A binder for this PEP-CTERM sorting domain-containing protein from Pseudoduganella faces a problem of mixed chemistry. The site is a sheet rich in glycine, which offers backbone instead of side chains, bordered by tyrosines, charged residues and partly hydrophobic loops. The binding effects and structures described here are computed estimates that experiments would have to confirm.

Target sequence: MEASMLKQLINAGILACLCGSAQAAATWNFQYQGFLDSRDGVFHADRQVNGSFVGGDWNANGIVERSEITSLVLNGVDYVICEPSTNAYYVCSIEAFNYSAADGLVFTAGERGKDPEGLVGGGHYFVSGEGEYHYRYRPGFEENYSYRWTPETTFTITAVPEPSTWAMLGAGLLLTAAAVRRGRRA

Starting binder, the first working design: QKDLKKELLKLFQQMLQKMEKKEKKKKNGKNGKDFKAFKKFFKTFSKNLKNMSPQELQFFYRFFTRQ

Predicted structure:
């Protein structure tokens, strides 16, 4: 195999790897542990908010912003995915989101349902650093309670690159290896 | 989910029946507007059940079954 063919194949593999790695996404998994329950005024060390978000810092400003995520899960509900389900009787939305290692994780997200006349309704929403809020109402009935963030509430977060990023790197390495093998056949 | 849609419709019908009984006991007619508005909401909600996302179905199920 001629040296010019090998250089072309290596350059194509390098370019493919560079293009793939420049577009890499990740999943962040996070957990908050321990909350004050407004109903009894007691800190519940076993109460958790488990979440994840998927995205990347696509504009390279050091912050993963709301426009840069494709998923935000809080205790089993994905607020990016449910947002298009919004209609006259049900709203799912993300009012705020950003993450950086320096400034931490900020979000406001939730669901609510109501009739447009305001007789029946309720909601469940999160304000990071403040509380997780539950409310519902109908004629003759009203319920409100919250789980509040406290100084004893703990936070962990980890990032895992997307499997497609690993697949693209692996494909680039296989193409480079194949080019080297073809060069030796001759 | 078929079972979740059936259960939610059953819960809504029970709530509508309960509100209808309360409306018949009141004489001033003020709750007639509230009951009419709720019937309209239930009718529209029932039509939308077949097109609801899993997230919306689970939200309303939790909303109406939470103690």
């Amino acid at each position: 195999m001629e040296a010019s063919m090998l250089k072309q194949l290596i350059n194509a593999g390098i370019l493919a790897c560079l293009c793939g790695s420049a577009q890499a996404a990740a999943t962040w998994n996070f957990q908050y542990q321990g909350f004050l329950d407004s109903r009894d005024g007691v800190f519940h060390a076993d109460r958790q908010v488990n979440g994840s978000f998927v995205g990347g810092d696509w504009n390279a400003n050091g912050i993963v912003e709301r426009s840069e995520i494709t998923s935000l899960v809080l205790n089993g509900v994905d607020y990016v995915i449910c947002e298009p389900s919004t209609n006259a009787y049900y709203v799912c939305s993300i009012e705020a989101f950003n993450y950086s290692a320096a400034d931490g994780l900020v979000f406001t997200a939730g669901e609510r349902g109501k009739d447009p006349e305001g007789l029946v309704g309720g909601g469940h929403y999160f304000v990071s650093g403040e509380g997780e809020y539950h409310y519902r109402y109908r004629p003759g009935f009203e319920e409100n309670y919250s789980y509040r963030w406290t100084p004893e509430t703990t936070f962990t977060i980890t990032a895992v690159p997307e499997p497609s990023t690993w697949a693209m790197l692996g494909a680039g390495l296989l193409l480079t290896a194949a080019a080297v093998r073809r060069g030796r056949r001759a | 989910q078929k079972d979740l849609k059936k259960e939610l419709l059953k819960l809504f019908q029970q709530m509508l029946q309960k509100m209808e009984k309360k409306e018949k006991k009141k004489k001033n007619g003020k709750n007639g507007k509230d009951f009419k508005a709720f019937k309209k909401f239930f009718k529209t909600f029932s039509k939308n059940l077949k097109n609801m996302s899993p997230q919306e179905l689970q939200f309303f199920y939790r909303f109406f079954t939470r103690q």

Every substitution is made in the binder.

## Trial 1: Positions 56, 60 and 66

Problem: After Glu56Val, Phe60Met and Arg66His, how well does this binder bind?

Solution: Probably less well than before. In the working design, Glu56 and Phe60 in helix 3 lie against the target's Tyr90, Glu56 hydrogen-bonds to Asn87, and Arg66 in the tail makes a backbone hydrogen bond with Arg136. Valine has no polar side chain to offer, but the variant's placement is uncertain and no single substitution can be blamed.

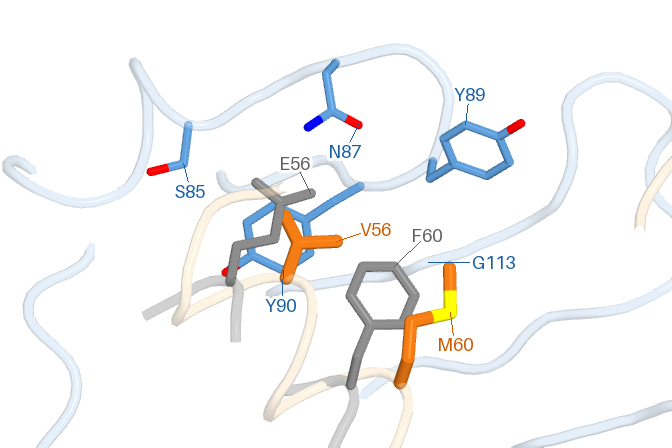
Glu56Val and Phe60Met near the target's Asn87 and Tyr90, with old side chains gray, new ones orange and target residues blue. Only one of the repeated predictions is pictured each time, with dashes for its possible hydrogen bonds; the text counts only contacts that most of the models share.

## Trial 2: Position 44

Problem: What effect does Thr44Gln have on affinity?

Solution: No discernible effect is predicted. Threonine and the longer glutamine both reach from helix 2 to the target's Tyr89, so either polar side chain seems adequate.

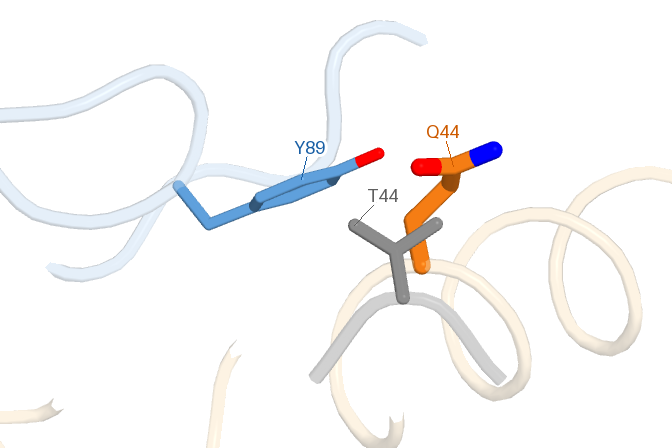
Thr44Gln beside the target's Tyr89.

## Trial 3: Position 59

Problem: Does the Phe59Arg variant show enhanced affinity over the working design?

Solution: No, predicted affinity is diminished. Phe59 in helix 3 covers the target's Tyr90, Glu111, Arg112, Gly113 and Gly123. A flat ring plausibly suits this glycine floor better than a flexible, charged chain, although arginine's contacts cannot be reliably modelled.

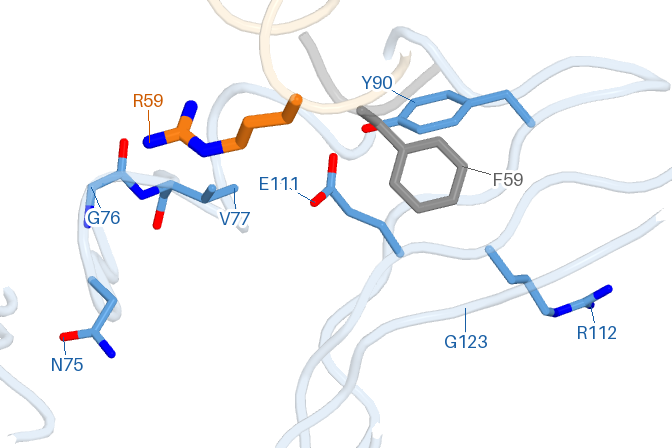
Phe59Arg, overlaid on the earlier pose, near the target's Tyr90, Glu111 and Arg112.

## Trial 4: Positions 38 and 59

Problem: Do Phe38Met and Phe59Trp weaken binding?

Solution: No, predicted binding looks unaffected. Methionine keeps position 38, in helix 2, hydrophobic where phenylalanine touches the target's Val120, and tryptophan keeps position 59 aromatic. The new pose is uncertain, and opposing effects could be cancelling. Neither substitution is kept.

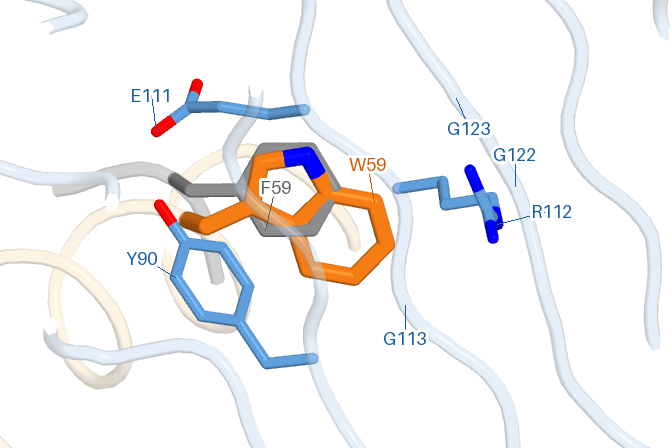
Phe59Trp near the target's Tyr90, Gly113 and Gly123.

## Trial 5: Positions 59 and 66

Problem: With Phe59Leu and Arg66Leu, does the binder hold onto the target as well as before?

Solution: No, it is expected to hold on less well. The binder loses both the ring beside the target's Tyr90 and the charged side chain near Arg136. Either could matter, and no dependable pose is available to settle it.

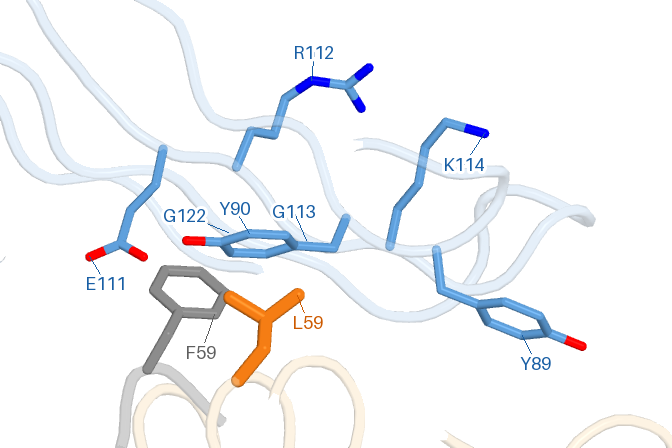
Phe59Leu near the target's Tyr90 and Gly113.

## Trial 6: Position 37

Problem: Would Ala37Val help or hurt the interaction?

Solution: Neither, really, according to the prediction. Valine in helix 2 meets the target's Glu117 and Leu119 just as alanine does. The binder's Phe41 gains a contact with Val120, without evident benefit. The starting binder remains the working design.

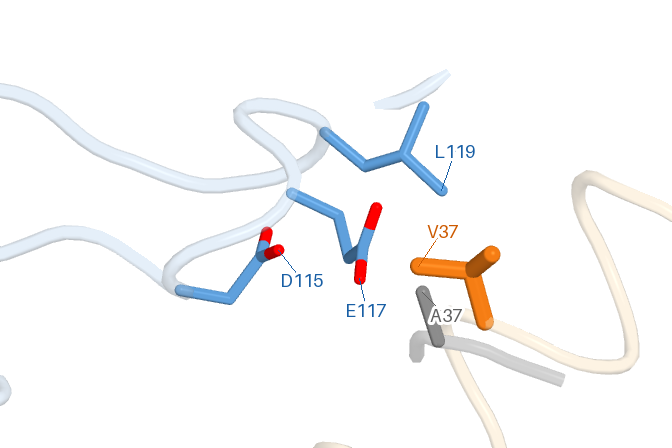
Ala37Val beside the target's Glu117 and Leu119.

## Trial 7: Position 63

Problem: After Phe63Leu, how well does this binder bind?

Solution: Probably far better than before. Leucine in helix 3 gives up the target's Val120 but retains Gly121, Gly122 and the backbone hydrogen bond to Arg136. The whole binder shifts: Phe41 and Thr44 leave the target's Tyr89, and Ser53 loses its hydrogen bond to Ser85, while Ala37 reaches Pro139 and Phe38 reaches Arg138 and Pro139. The smaller side chain may let the helices settle more snugly. This becomes the working design.

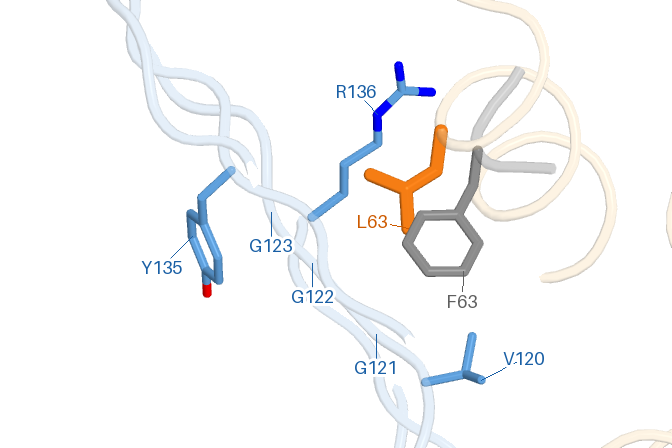
Phe63Leu near the target's Val120, Gly121, Gly122 and Arg136.

## Trial 8: Position 60

Problem: How does Phe60Trp affect affinity?

Solution: Predicted affinity decreases. Phe60 now rests on the target's Gly113 and Lys114, and tryptophan trades Lys114 for Tyr89. The binder's Ser53 regains its hydrogen bond, but Ala37 and Phe38 lose their new hold around the target's Pro139. The larger ring may push the binder off its improved seat.

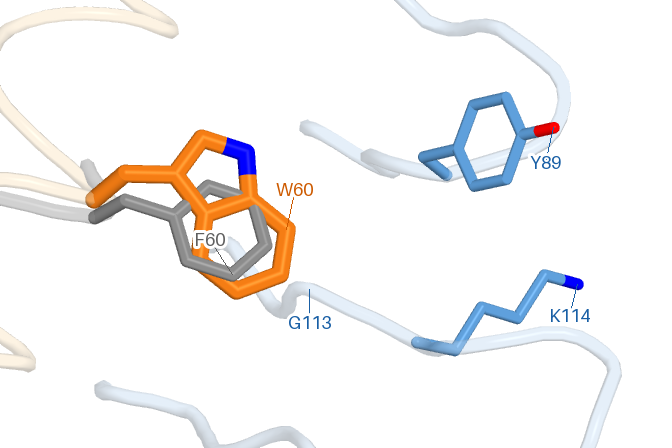
Phe60Trp among the target's Tyr89, Gly113 and Lys114.

## Trial 9: Positions 38, 41 and 56

Problem: Do Phe38Tyr, Phe41Tyr and Glu56His together enhance affinity?

Solution: No, computed affinity is diminished. Tyr38 keeps the target's Pro139 but loses Val120 and Arg138, while Tyr41 adds Leu119. His56 exchanges the hydrogen bond to Asn87 for one to the Lys114 backbone. The salt bridge from the binder's Lys40 to the target's Glu117 also disappears. Hydroxyl groups may suit the hydrophobic patch poorly, but the substitutions cannot be judged separately.

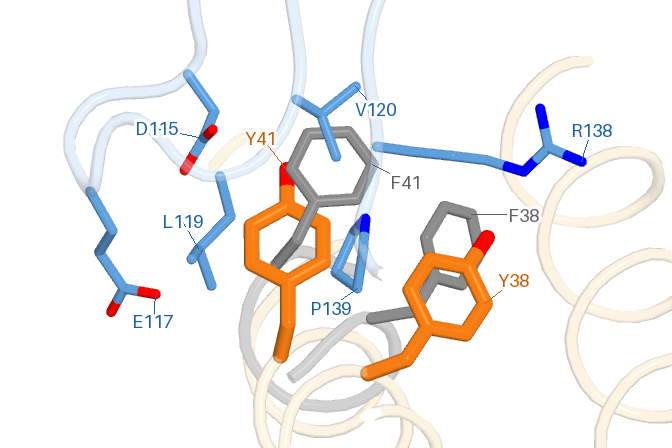
Phe41Tyr and Phe38Tyr near the target's Leu119, Val120 and Pro139.

## Trial 10: Positions 37, 63 and 64

Problem: Do Ala37Asn, Leu63Gln and Phe64Leu weaken binding?

Solution: Yes, the predicted loss is large. The pose shifts, with Asn37 leaving the target's Pro139 to hydrogen-bond with Glu117. Gln63 loses Gly122 and Arg136 and makes a backbone hydrogen bond with Arg138 instead, while Leu64 still touches Val120. The binder's Phe38 again loses Arg138 and Pro139. A polar amide at the formerly hydrophobic position 63 is a plausible cause, though it is not tested alone.

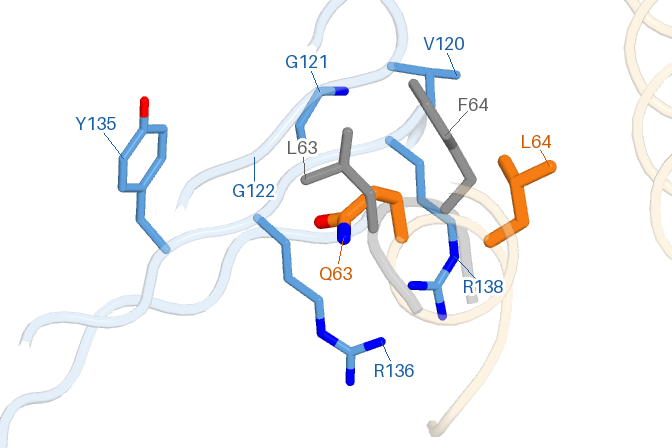
Leu63Gln and Phe64Leu near the target's Val120, Gly121 and Arg138, with the old binder overlaid on the new pose.

## Trial 11: Position 59

Problem: With Phe59Trp alone, does the working design hold on as well as before?

Solution: No, it is predicted to hold on far less well. Tryptophan keeps all of phenylalanine's neighbours and adds the target's Gly122 and His124, so lost contacts cannot explain the result. Crowding is possible. The same substitution appears tolerated in trial 4, alongside Met38 and Phe63, suggesting that its cost depends on the surrounding binder.

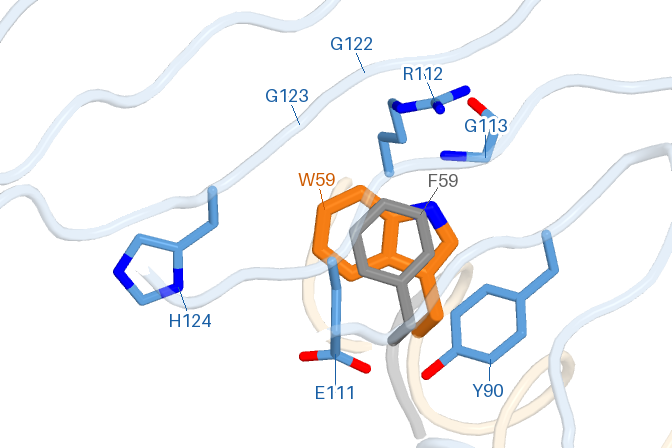
Phe59Trp near the target's Tyr90, Gly122, Gly123 and His124.

## Trial 12: Positions 15, 37 and 44

Problem: Would Met15Ile, Ala37Asp and Thr44Gln help or hurt?

Solution: They are predicted to help. Ile15 in helix 1 touches the target's Arg138, as methionine does. Asp37 keeps Pro139 and adds Leu119. Thr44 only grazes Pro116, and Gln44 has no lasting partner. These modest changes do not single out a cause, and all three substitutions enter the working design.

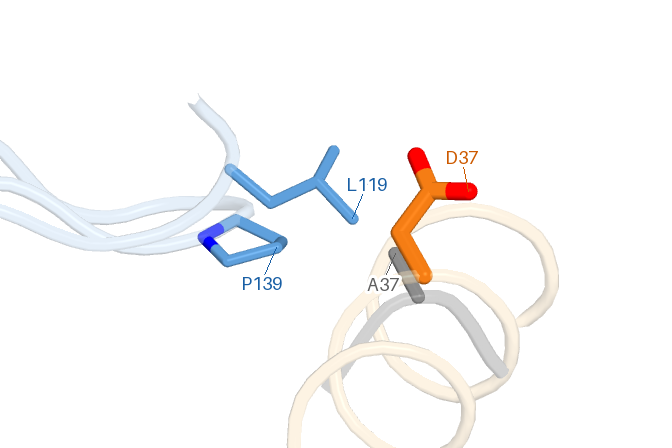
Ala37Asp beside the target's Leu119 and Pro139.

## Trial 13: Positions 40 and 41

Problem: After Lys40Arg and Phe41Met, how well does this binder bind?

Solution: Probably less well than before. Arg40 in helix 2 preserves the salt bridge to the target's Glu117 but no longer packs against it. Met41 keeps Asp115 and Val120 but loses Leu119, and the binder's Gln55 leaves the target's Tyr90. Flexible methionine may cover the loop less effectively than a rigid ring.

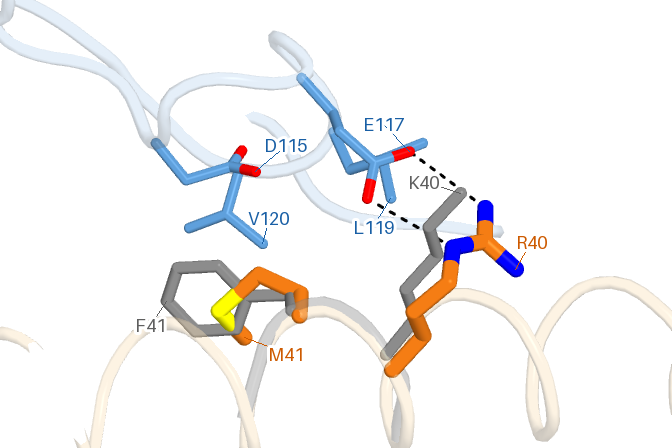
Phe41Met and Lys40Arg near the target's Asp115, Glu117, Leu119 and Val120.

## Trial 14: Positions 40 and 65

Problem: What do Lys40Arg and Thr65Gln do to affinity?

Solution: Predicted affinity increases. Arg40 again pairs with the target's Glu117, and neither residue at tail position 65 has a steady target contact. The binder's Phe64 gains Arg136, while Phe41 loses Leu119. The source of the gain is unclear, but the result points toward Met41 as the liability in trial 13, for reasons beyond losing Leu119. Both substitutions are carried forward.

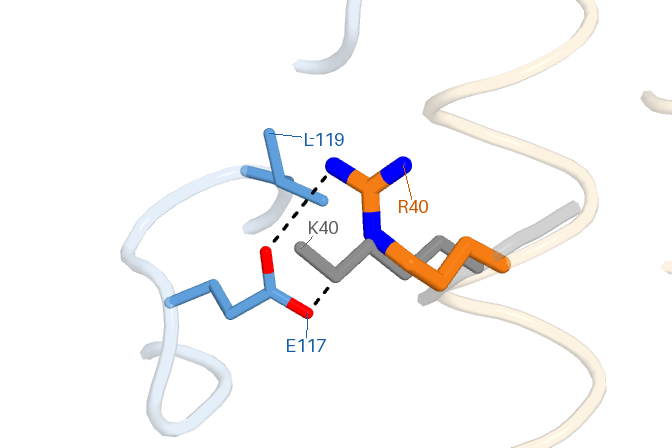
Lys40Arg near the target's Glu117 and Leu119.

## Trial 15: Position 55

Problem: Does the Gln55Pro variant show enhanced affinity?

Solution: No, predicted affinity is comparable. Proline keeps contact with the target's Cys82 and Tyr90, and packs against Ser85 where glutamine hydrogen-bonds to it. Proline is often tolerated at the start of a helix, as here in helix 3, and the hydrogen bond seems dispensable. Gln55 stays.

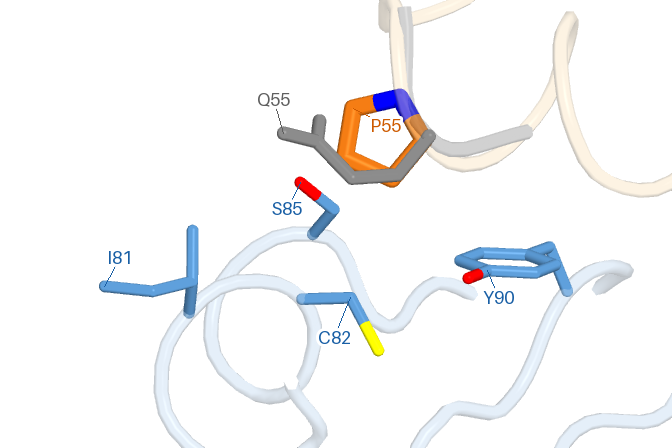
Gln55Pro near the target's Cys82, Ser85 and Tyr90.

## What the target wants

The best design comes from trial 14 and is predicted to bind far better than the start, with a confidently modelled interface. It carries Met15Ile, Ala37Asp, Lys40Arg, Thr44Gln, Phe63Leu and Thr65Gln.

Final sequence: QKDLKKELLKLFQQILQKMEKKEKKKKNGKNGKDFKDFKRFFKQFSKNLKNMSPQELQFFYRLFQRQ

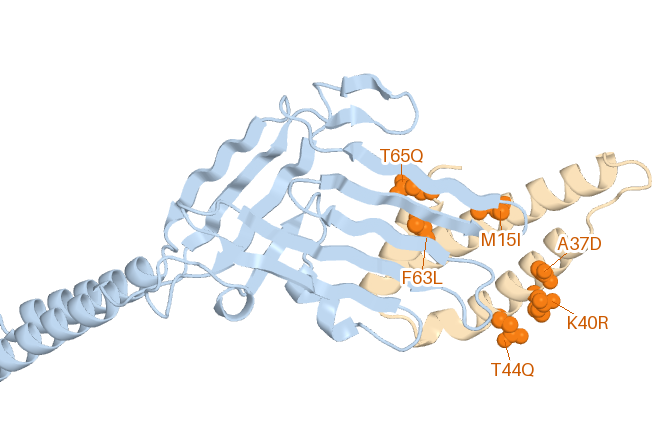
The final complex, with the target pale blue, the binder pale orange and side chains that differ from the start as orange spheres.

The predictions favor carefully sized hydrophobic side chains on helix 3: phenylalanine at 59 and 60, and leucine at 63, against the target's glycine-rich strands. On helix 2, they favor keeping Phe38 against the target's Val120, Arg138 and Pro139, and Phe41 against Asp115 and Val120.

Charged and polar partners surround this core in the model. The binder's Arg40, Arg62 and Arg66 pair with the target's Glu117, Glu111 and Glu143 respectively, although Arg66 also lies near the like-charged Arg39 and Arg136. The binder's Glu56 hydrogen-bonds to the target's Asn87. Positions 44 and 55 appear more forgiving.

The predictions disfavor arginine at 59, a return to phenylalanine at 63, and tryptophan at 59 or 60 once Leu63 is in place. With less certainty, they also discourage glutamine at 63, methionine at 41, and changes that pull Phe38 away from the target's Arg138 and Pro139.